The target is exosome complex component CSL4 from Pancrustacea, a subunit of the RNA-processing exosome. Its site is a surface of strands and loops that mixes nonpolar and charged side chains.

Target sequence: MTNKESDKCLICTPGQRICLSDNQYIGGAGTYTRQGYITSCLAGVVKVTSQHDKRILIEVRSGKEQTVVPSAGDVVTARVTQINPRWARCAILCVKDIVLAEPFRGQLRKEDVRATEKDRVEMYKCFRPNDIILARVLSLGDAHSYVLSTAENELGVVIAYSEEGTPMVPVGWQEMQCPKTYVKELRKVAKVLPETISNENATGV

The starting design is a helical minibinder of 83 residues: SLREEVKKALEEFAKEMEENGEEFAFINALFQPPVEEILEKVENKIENFSEKELKEILEVRKKSRSRFIFLLFLLRLLQQQNQ

This is the structural model for those sequences.
């Protein structure tokens, strides 16, 4: 390679700060914003695109092509995007431990939230928009989304922020609490840690 | 000692973080102190953790399905101590 000076690819690593986020620079695919910086999620190439409103979009494209898709039986990490009484829509962000270059759509049906007492499930008492959940893929669904389940004790909400904006701490199997305001919120909490597995306040009769 | 075992486990975990940079960048996008801050705070408090808490750290490290779950445990442990 005799002409390396013509290579203008900007290469970044995961966690690398790319630039300040401001009203001129916005982060897109492959980035997140933390402490005012647009930061890469991926090892890859920084892509800079001028937008119609003159803002500059900063994206990171993986140097590896995305070949991973969710399969039935996989545990995925997803963000809840929309909730109604019968289902929740989710963005699948991660399959097992592999971060996806672009999210896939998922749907969590009311009947798939818990293994038991499915009639008593109320979606708004289990999830809120922007919650991060662990879920299992039940099927590929139709072409529009994957069918998800949290009907295992180890599945459900792992990260939720209070209305005040503070990450909450589980204080039971169906409650999380803001550590600043002490306000409790209902969630279907994933029991991924030993201290979250305790005596059950089963409704069983 | 138990504290030395925990220090070693945290060092090994930090090396795994460096080897799996995309996973840790993703985790940093989700967690509200960054991973590095969580690890630093745990390390600074090793002398203050009880023997039960130290054993718990080692047990969860051993049993966790993923590095994400271990970090979630560490964050919640720090929140119990108001840090």
């Amino acid at each position: 390679m005799t002409n390396k000076e013509s290579d203008k690819c900007l290469i970044c690593t995961p966690g690398q700060r790319i630039c300040l986020s401001d009203n001129q620079y916005i982060g897109g695919a492959g980035t997140y914003t933390r402490q005012g910086y647009i930061t890469s999620c991926l090892a890859g190439v920084v892509k800079v695109t001028s937008q119609h409103d003159k803002r500059i979009l900063i994206e990171v494209r993986s140097g590896k092509e995305q070949t991973v898709v969710p399969s039935a039986g996989d545990v995925v990490t997803a963000r809840v995007t929309q909730i109604n009484p019968r289902w929740a829509r989710c963005a699948i962000l991660c399959v097992k431990d592999i971060v996806l270059a672009e999210p896939f759509r998922g749907q969590l049906r009311k009947e798939d939230v818990r293994a038991t007492e499915k009639d008593r499930v109320e979606m708004y008492k289990c999830f809120r928009p922007n919650d991060i959940i662990l879920a299992r893929v039940l099927s590929l669904g139709d072409a529009h989304s994957y069918v998800l389940s949290t009907a295992e004790n180890e599945l459900g909400v792992v990260i939720a922020y209070s209305e005040e904006g503070t990450p909450m701490v589980p204080v039971g199997w169906q409650e999380m609490q803001c550590p600043k305001t002490y306000v409790k919120e209902l969630r279907k909490v994933a029991k991924v840690l030993p201290e979250t597995i305790s005596n059950e306040n089963a409704t069983g009769v | 000692s138990l504290r030395e075992e925990v220090k070693k486990a945290l060092e090994e975990f930090a090396k795994e973080m460096e080897e799996n940079g995309e996973e840790f960048a993703f985790i940093n996008a989700l967690f509200q102190p960054p991973v590095e801050e969580i690890l630093e705070k745990v390390e600074n408090k090793i002398e203050n953790f009880s023997e039960k808490e130290l054993k718990e750290i080692l047990e969860v490290r051993k049993k966790s399905r993923s590095r994400f779950i271990f970090l979630l445990f560490l964050l919640r442990l720090l929140q119990q101590q108001n840090q």

Every structure and outcome here comes from a model's prediction, not from an experiment. Each trial mutates the best design so far and is compared with it.

## Trial 1

Does Phe73His hurt binding?

Result: Yes, predicted binding suffers greatly. Phe73, in binder helix 5, rests against target Leu193, and with histidine the binder has no reliable placement. A smaller, more polar ring probably makes a poor partner for leucine. Phe73 stays.

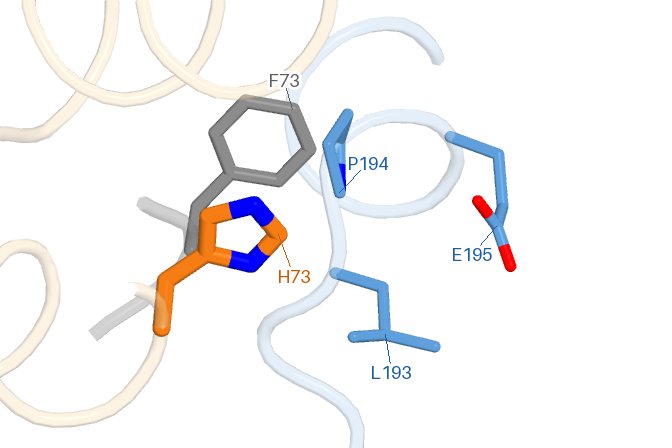
Phe73His near target Leu193 and Pro194, with the old side chain gray, the new one orange and target residues blue. Dashes in these pictures mark polar contacts in a single prediction; a bond that most other predictions lack is treated as absent in the text.

## Trial 2

After Phe68Tyr, does the binder hold the target more or less avidly?

Result: Far less avidly, the model suggests. Phe68 in binder helix 5 lies against target Val158 and Ile159. Tyrosine adds only a hydroxyl, yet the complex becomes uncertain, perhaps because this greasy patch offers that group no hydrogen bond partner.

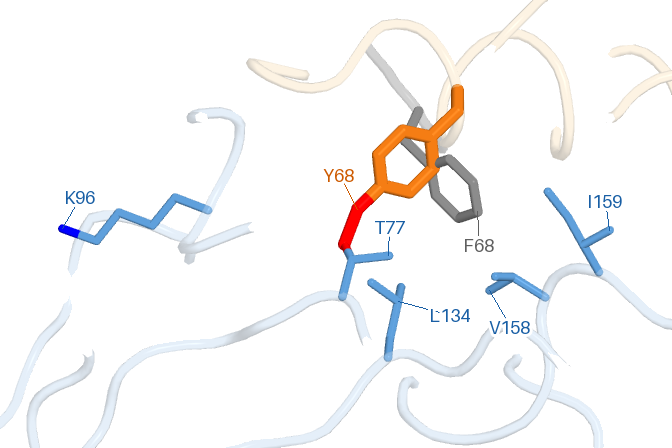
Phe68Tyr beside target Leu134, Val158 and Ile159.

## Trial 3

I only have budget for variants that improve binding. Does Gly21Ser + Arg65Phe qualify?

Result: It doesn't; predicted binding falls sharply. Gly21 in binder helix 2 only grazes target Pro14, while the binder's loop residue Arg65 brushes target Asp97 and Glu154. The variant finds no convincing fit. Such light contacts do not explain the loss, and neither mutation can be blamed alone.

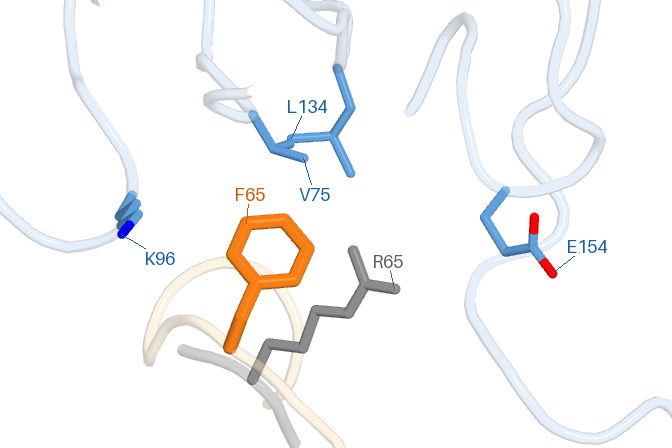
Arg65Phe near target Val75, Lys96 and Glu154.

## Trial 4

Good or bad for binding: Ala29Trp?

Result: Very bad, as modelled. Ala29 in binder helix 2 sits against target Tyr32. With tryptophan, the model cannot place the binder with confidence, possibly because there is too little room for a large, rigid ring.

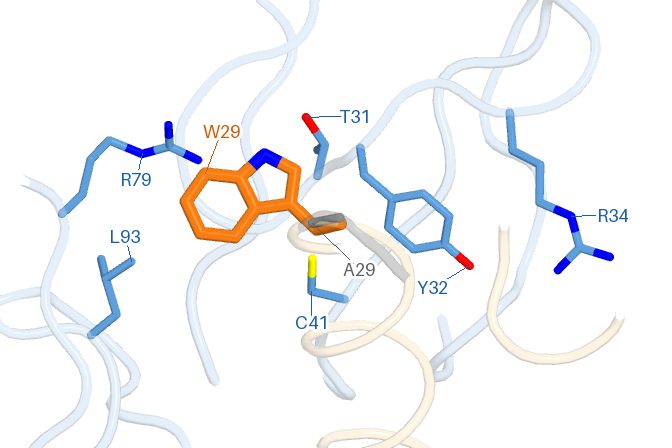
Ala29Trp among target Tyr32, Arg34 and Cys41.

## Trial 5

Consider Leu30His + Phe68Val. Does it raise, lower, or preserve binding?

Result: It lowers predicted binding steeply. Leu30 in binder helix 2 touches target Ile132, and its backbone hydrogen bonds to target Tyr161; binder Phe68 covers target Val158 and Ile159. No dependable complex remains. Added polarity at one position, lost bulk at the other, or both could be responsible.

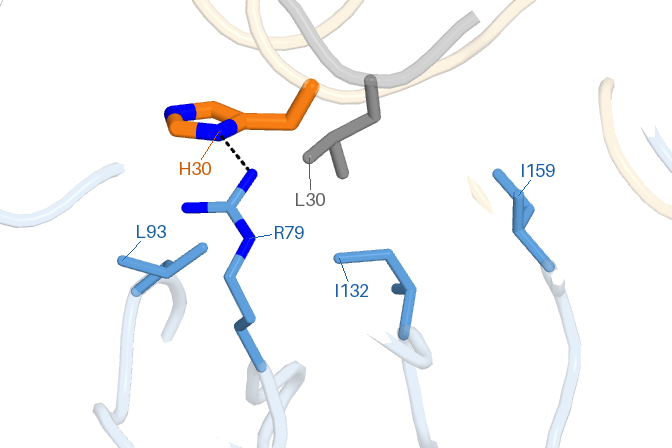
Leu30His near target Leu93, Ile132 and Ile159.

## Trial 6

Does Ala25Thr hurt binding?

Result: Yes, badly, according to the prediction. Ala25 in binder helix 2 nestles against target Pro14 and Cys41. Threonine leaves the binder's placement in doubt: its branched side chain may crowd this spot, and it also suits a helix less well.

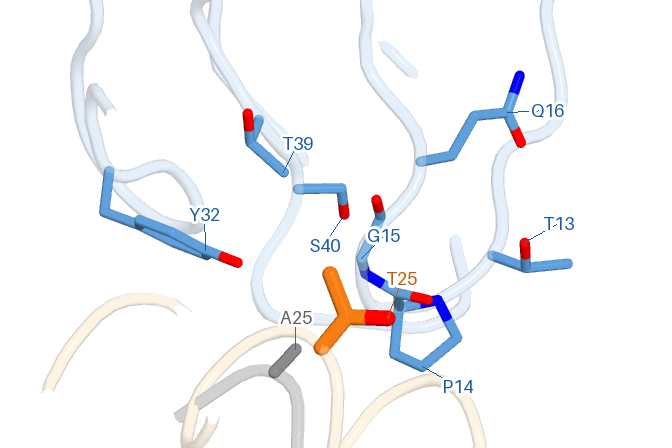
Ala25Thr laid onto the earlier design's pose, near target Pro14 and Tyr32.

## Trial 7

After Glu22Asn, does the binder hold on more or less avidly?

Result: Less avidly, the model predicts. Glu22 in binder helix 2 contacts target Pro14 and Leu42 and hydrogen bonds to the backbone of target Ala43. Asparagine gives no trustworthy arrangement, perhaps through its shorter reach or weaker helix preference. The starting design remains the best design so far.

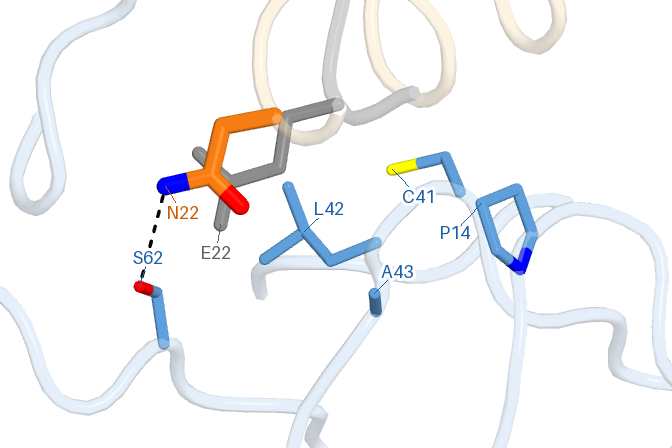
Glu22Asn beside target Pro14, Leu42 and Ala43.

## Trial 8

My budget covers only variants that improve binding. Does Ala29Glu qualify?

Result: It qualifies; predicted binding goes up. Alanine at this helix 2 position touches target Tyr32, whereas glutamate has no steady partner. The binder shifts: its Glu53 reaches target Ile197, and its Phe68 adds target Thr77 and Leu134. Binder Glu22 and Ala25 leave target Pro14, and Glu22 loses its bond to target Ala43. The gain may come from this repositioning, since no direct glutamate contact explains it. Ala29Glu is carried forward.

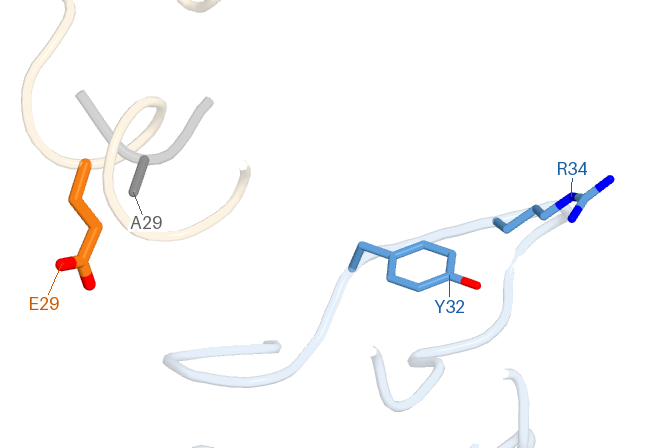
Ala29Glu near target Tyr32 and Arg34.

## Trial 9

Good or bad for binding: Arg76Leu + Gln83Ile?

Result: Bad, with a large predicted loss. Arg76 in binder helix 5 hydrogen bonds to the backbone of target Val158 and lies along target Pro170, Val192 and Leu193. The binder's last residue, Gln83, bonds to the backbone of target Pro170. Neither new side chain can hydrogen bond, which may be why no clear complex emerges, though their effects cannot be separated.

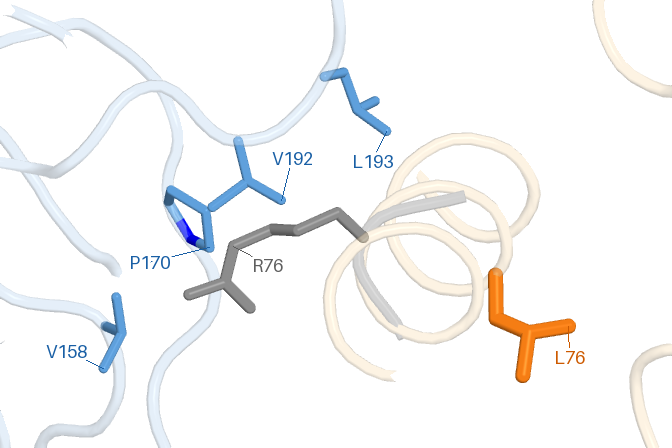
Arg76Leu laid onto the earlier design's pose, near target Val158, Pro170 and Leu193.

## Trial 10

Consider Glu56Lys. Does it raise, lower, or preserve binding?

Result: It greatly lowers computed binding. Glu56 in binder helix 4 leans on target Pro194 and Ile197, and the lysine variant cannot be placed reliably. Charge reversal may matter, but there is no salt bridge with the target to lose, so the cause is unclear.

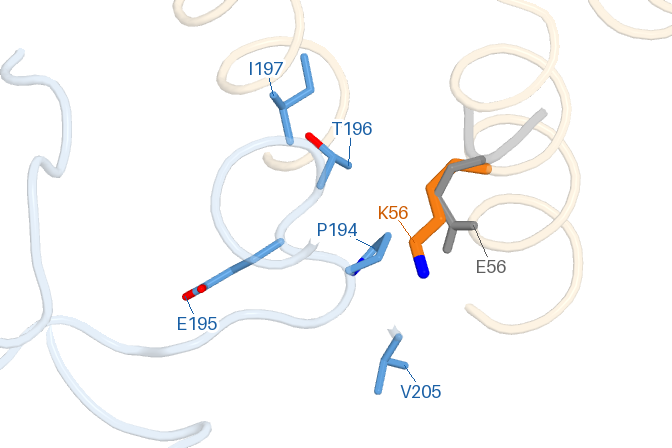
Glu56Lys near target Pro194, Glu195 and Ile197.

## Trial 11

Does Phe68His + Arg76Met hurt binding?

Result: Yes, the predicted damage is severe. In binder helix 5, Phe68 now contacts target Thr77, Leu134, Val158 and Ile159, while Arg76 bonds to the target backbone. Histidine adds polarity to a largely nonpolar patch, and methionine cannot replace that bond. Either could account for the variant's uncertain fit.

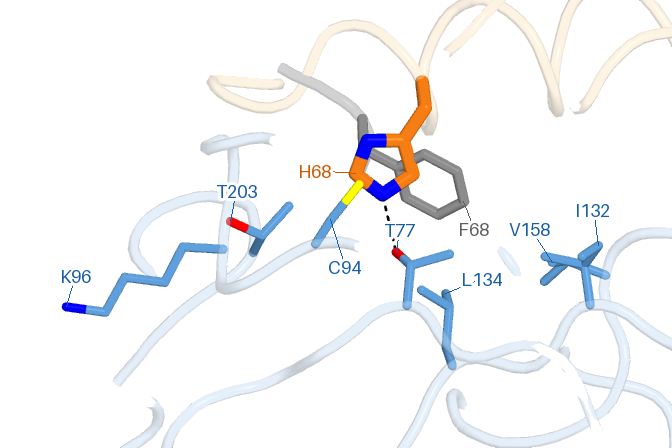
Phe68His among target Thr77, Leu134 and Val158.

## Trial 12

After Leu72Ala, does the binder grip the target more or less avidly?

Result: Much less avidly, by prediction. Leu72 in binder helix 5 presses against target Val158 and Val192. Alanine yields no well-defined complex, probably because it leaves a gap beside these valines.

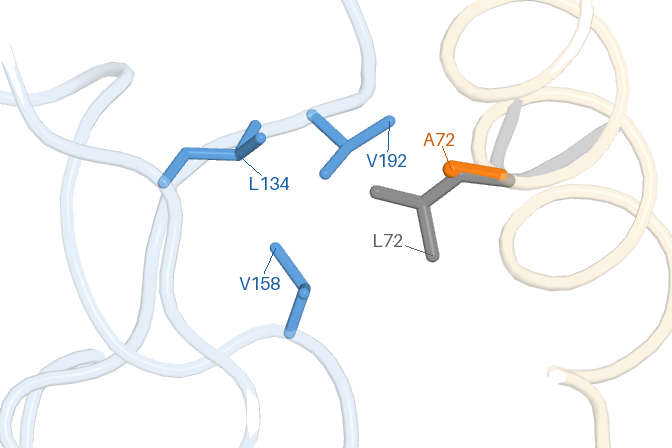
Leu72Ala laid onto the earlier design's pose, near target Leu134, Val158 and Val192.

## Trial 13

I can only afford variants that improve binding. Does Glu36Leu qualify?

Result: It qualifies; modelled binding rises. Glu36 in binder helix 3 has no lasting target contact, but leucine settles against target Tyr32, plausibly giving that ring a nonpolar partner.

The binder also shifts. Its Glu18 forms a salt bridge with target Arg34, and its Phe24 and Ala25 meet target Cys41 and Leu42, respectively. Binder Gln32, Glu53 and Phe68 release target Pro167, Ile197 and Thr77, respectively. Glu36Leu joins Ala29Glu in the best design so far.

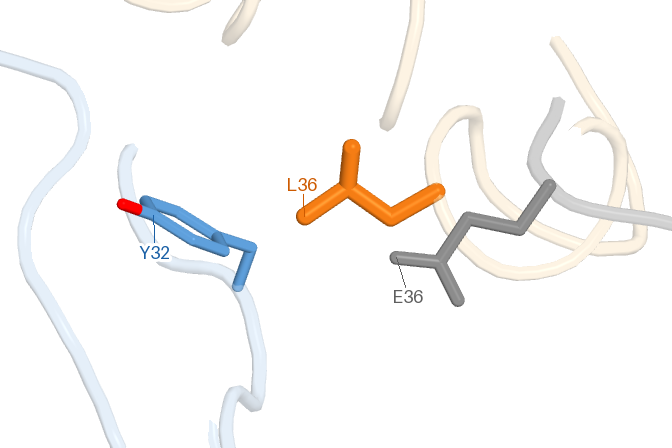
Glu36Leu beside target Tyr32.

## Trial 14

Good or bad for binding: Gln79Met + Gln80Arg?

Result: Good, the model predicts. In binder helix 5, Gln79 bonds to the backbone of target Pro167 and touches target Val169, while Gln80 merely skims target Ile197. Methionine gives up the bond but lies against target Pro167, Val169 and Pro179, and arginine also reaches Val169. Binder Phe26 gains target Thr77. Long, flexible side chains seem to suit this proline-rich surface, though neither earns sole credit. Both mutations are kept.

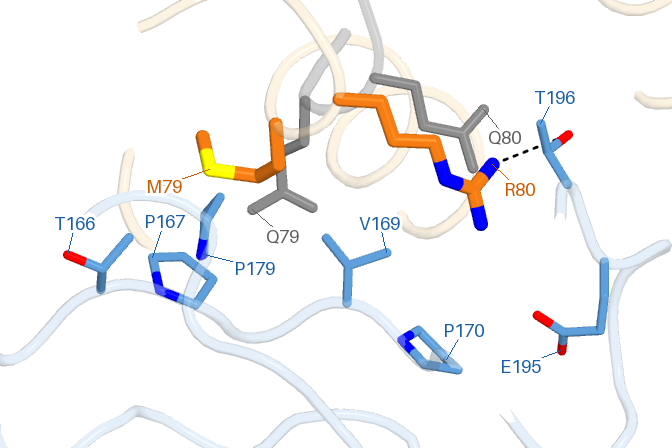
Gln79Met + Gln80Arg near target Pro167, Val169 and Pro179.

## Trial 15

Consider Glu23Leu. Does it raise, lower, or preserve binding?

Result: It lowers predicted binding by a wide margin. Glu23 in binder helix 2 hardly reaches target Val99, whereas leucine sits against target Asp97. The binder moves, gaining contacts with target Asp97, Ile159 and Pro194, but its Gln32 loses target Tyr161 and its Phe73 loses target Leu193. Those losses, or covering a charge with a greasy side chain, may outweigh the gains.

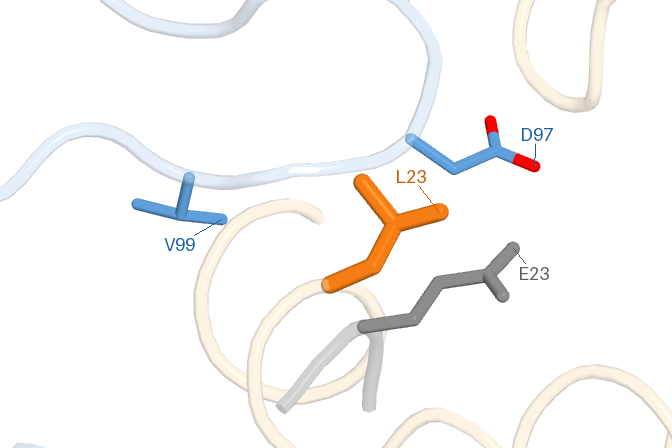
Glu23Leu beside target Asp97 and Val99.

## Trial 16

Does Gln32Gly hurt binding?

Result: Yes, expected binding is far weaker. The binder's loop residue Gln32 rests on target Tyr161 and hydrogen bonds to it through its own backbone. Glycine keeps the bond but loses the packing, and binder Leu75 parts from target Pro167. The side chain apparently matters, and glycine may also loosen the loop.

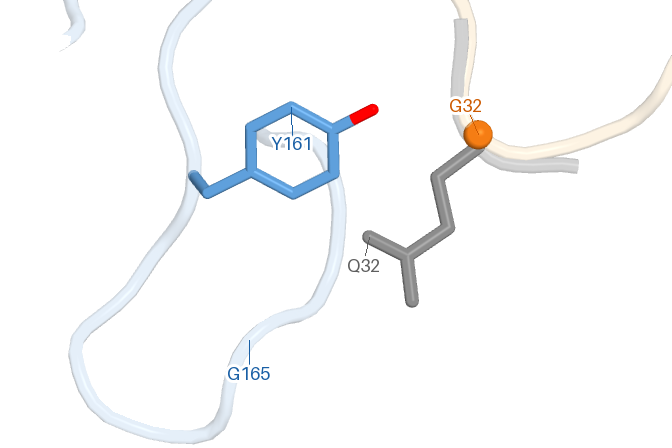
Gln32Gly near target Tyr161 and Gly165.

## Trial 17

After Arg76Asp, does the binder bind more or less avidly?

Result: Far less avidly, as computed. Arg76 in binder helix 5 bonds to the backbone of target Val158 and contacts target Pro170. Aspartate is short, negative and unable to donate that hydrogen bond, which likely explains why no credible fit remains.

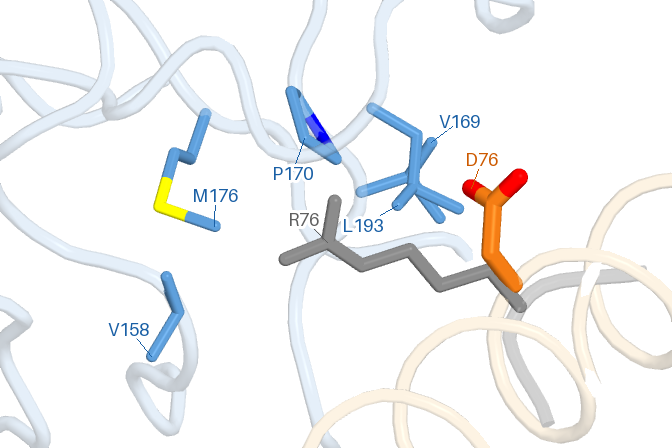
Arg76Asp near target Val158, Pro170 and Met176.

## Trial 18

I only have budget for variants that improve binding. Does Arg80Asn qualify?

Result: It doesn't; predicted binding drops heavily. Arg80 in binder helix 5 lies on target Val169, but asparagine, probably too short, holds no steady contact. The binder shifts, losing the bonds from its Gln32 and Arg76 to target Tyr161 and Val158, and bringing its Glu23 near the like charge of target Asp97. New contacts with target Pro167 and Pro194 apparently fail to compensate. Arg80 stays.

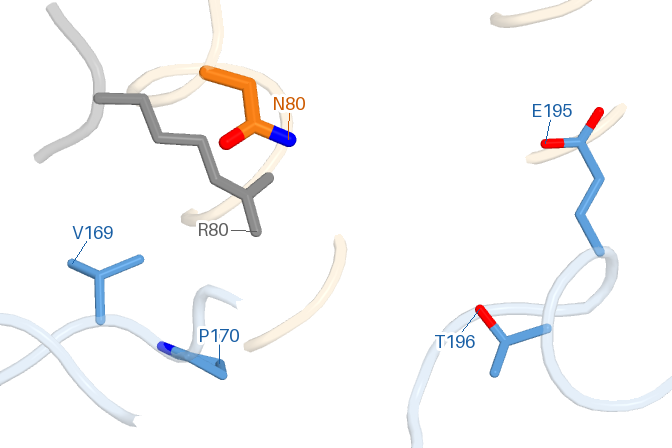
Arg80Asn near target Val169, Pro170 and Glu195.

## What does this target want from a binder?

The best design overall carries Ala29Glu + Glu36Leu + Gln79Met + Gln80Arg. It is predicted to bind far better than the starting design, with a confidently modelled interface.

Final sequence: SLREEVKKALEEFAKEMEENGEEFAFINELFQPPVLEILEKVENKIENFSEKELKEILEVRKKSRSRFIFLLFLLRLLMRQNQ

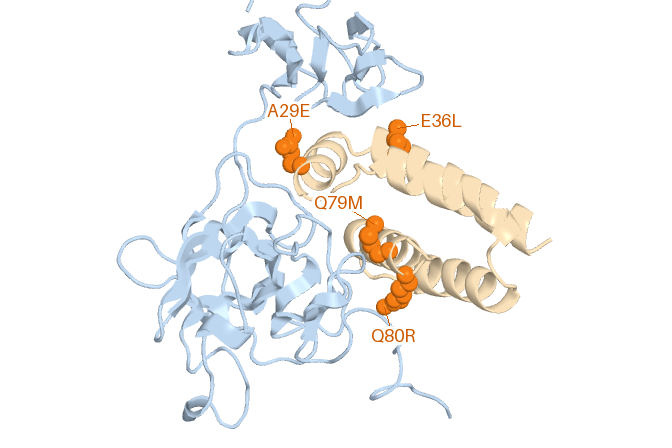
The whole final complex, with the target pale blue, the binder pale orange and side chains that differ from the start as orange spheres.

The predictions favor a nonpolar face on binder helix 5, with Phe68, Leu72 and Phe73 covering target Val158, Ile159 and Leu193. Beside it, they favor Arg76 bonding to the target backbone, and the long Met79 and Arg80 pair on the loop around target Val169.

Elsewhere on the binder, they favor a small Ala25, Gln32 against target Tyr161, and nonpolar Leu36 against target Tyr32. Binder Phe26 and Leu30 add nonpolar packing, though neither is tested alone. Glutamate fares best among the residues tried at binder positions 22, 23, 29 and 56, for reasons the contacts only partly explain.

The predictions argue against making the rings at binder positions 68 and 73 more polar, adding bulk at 25 or a large ring at 29, shortening 32, 72, 76 or 80, putting leucine at 23, and reversing the charge at 56.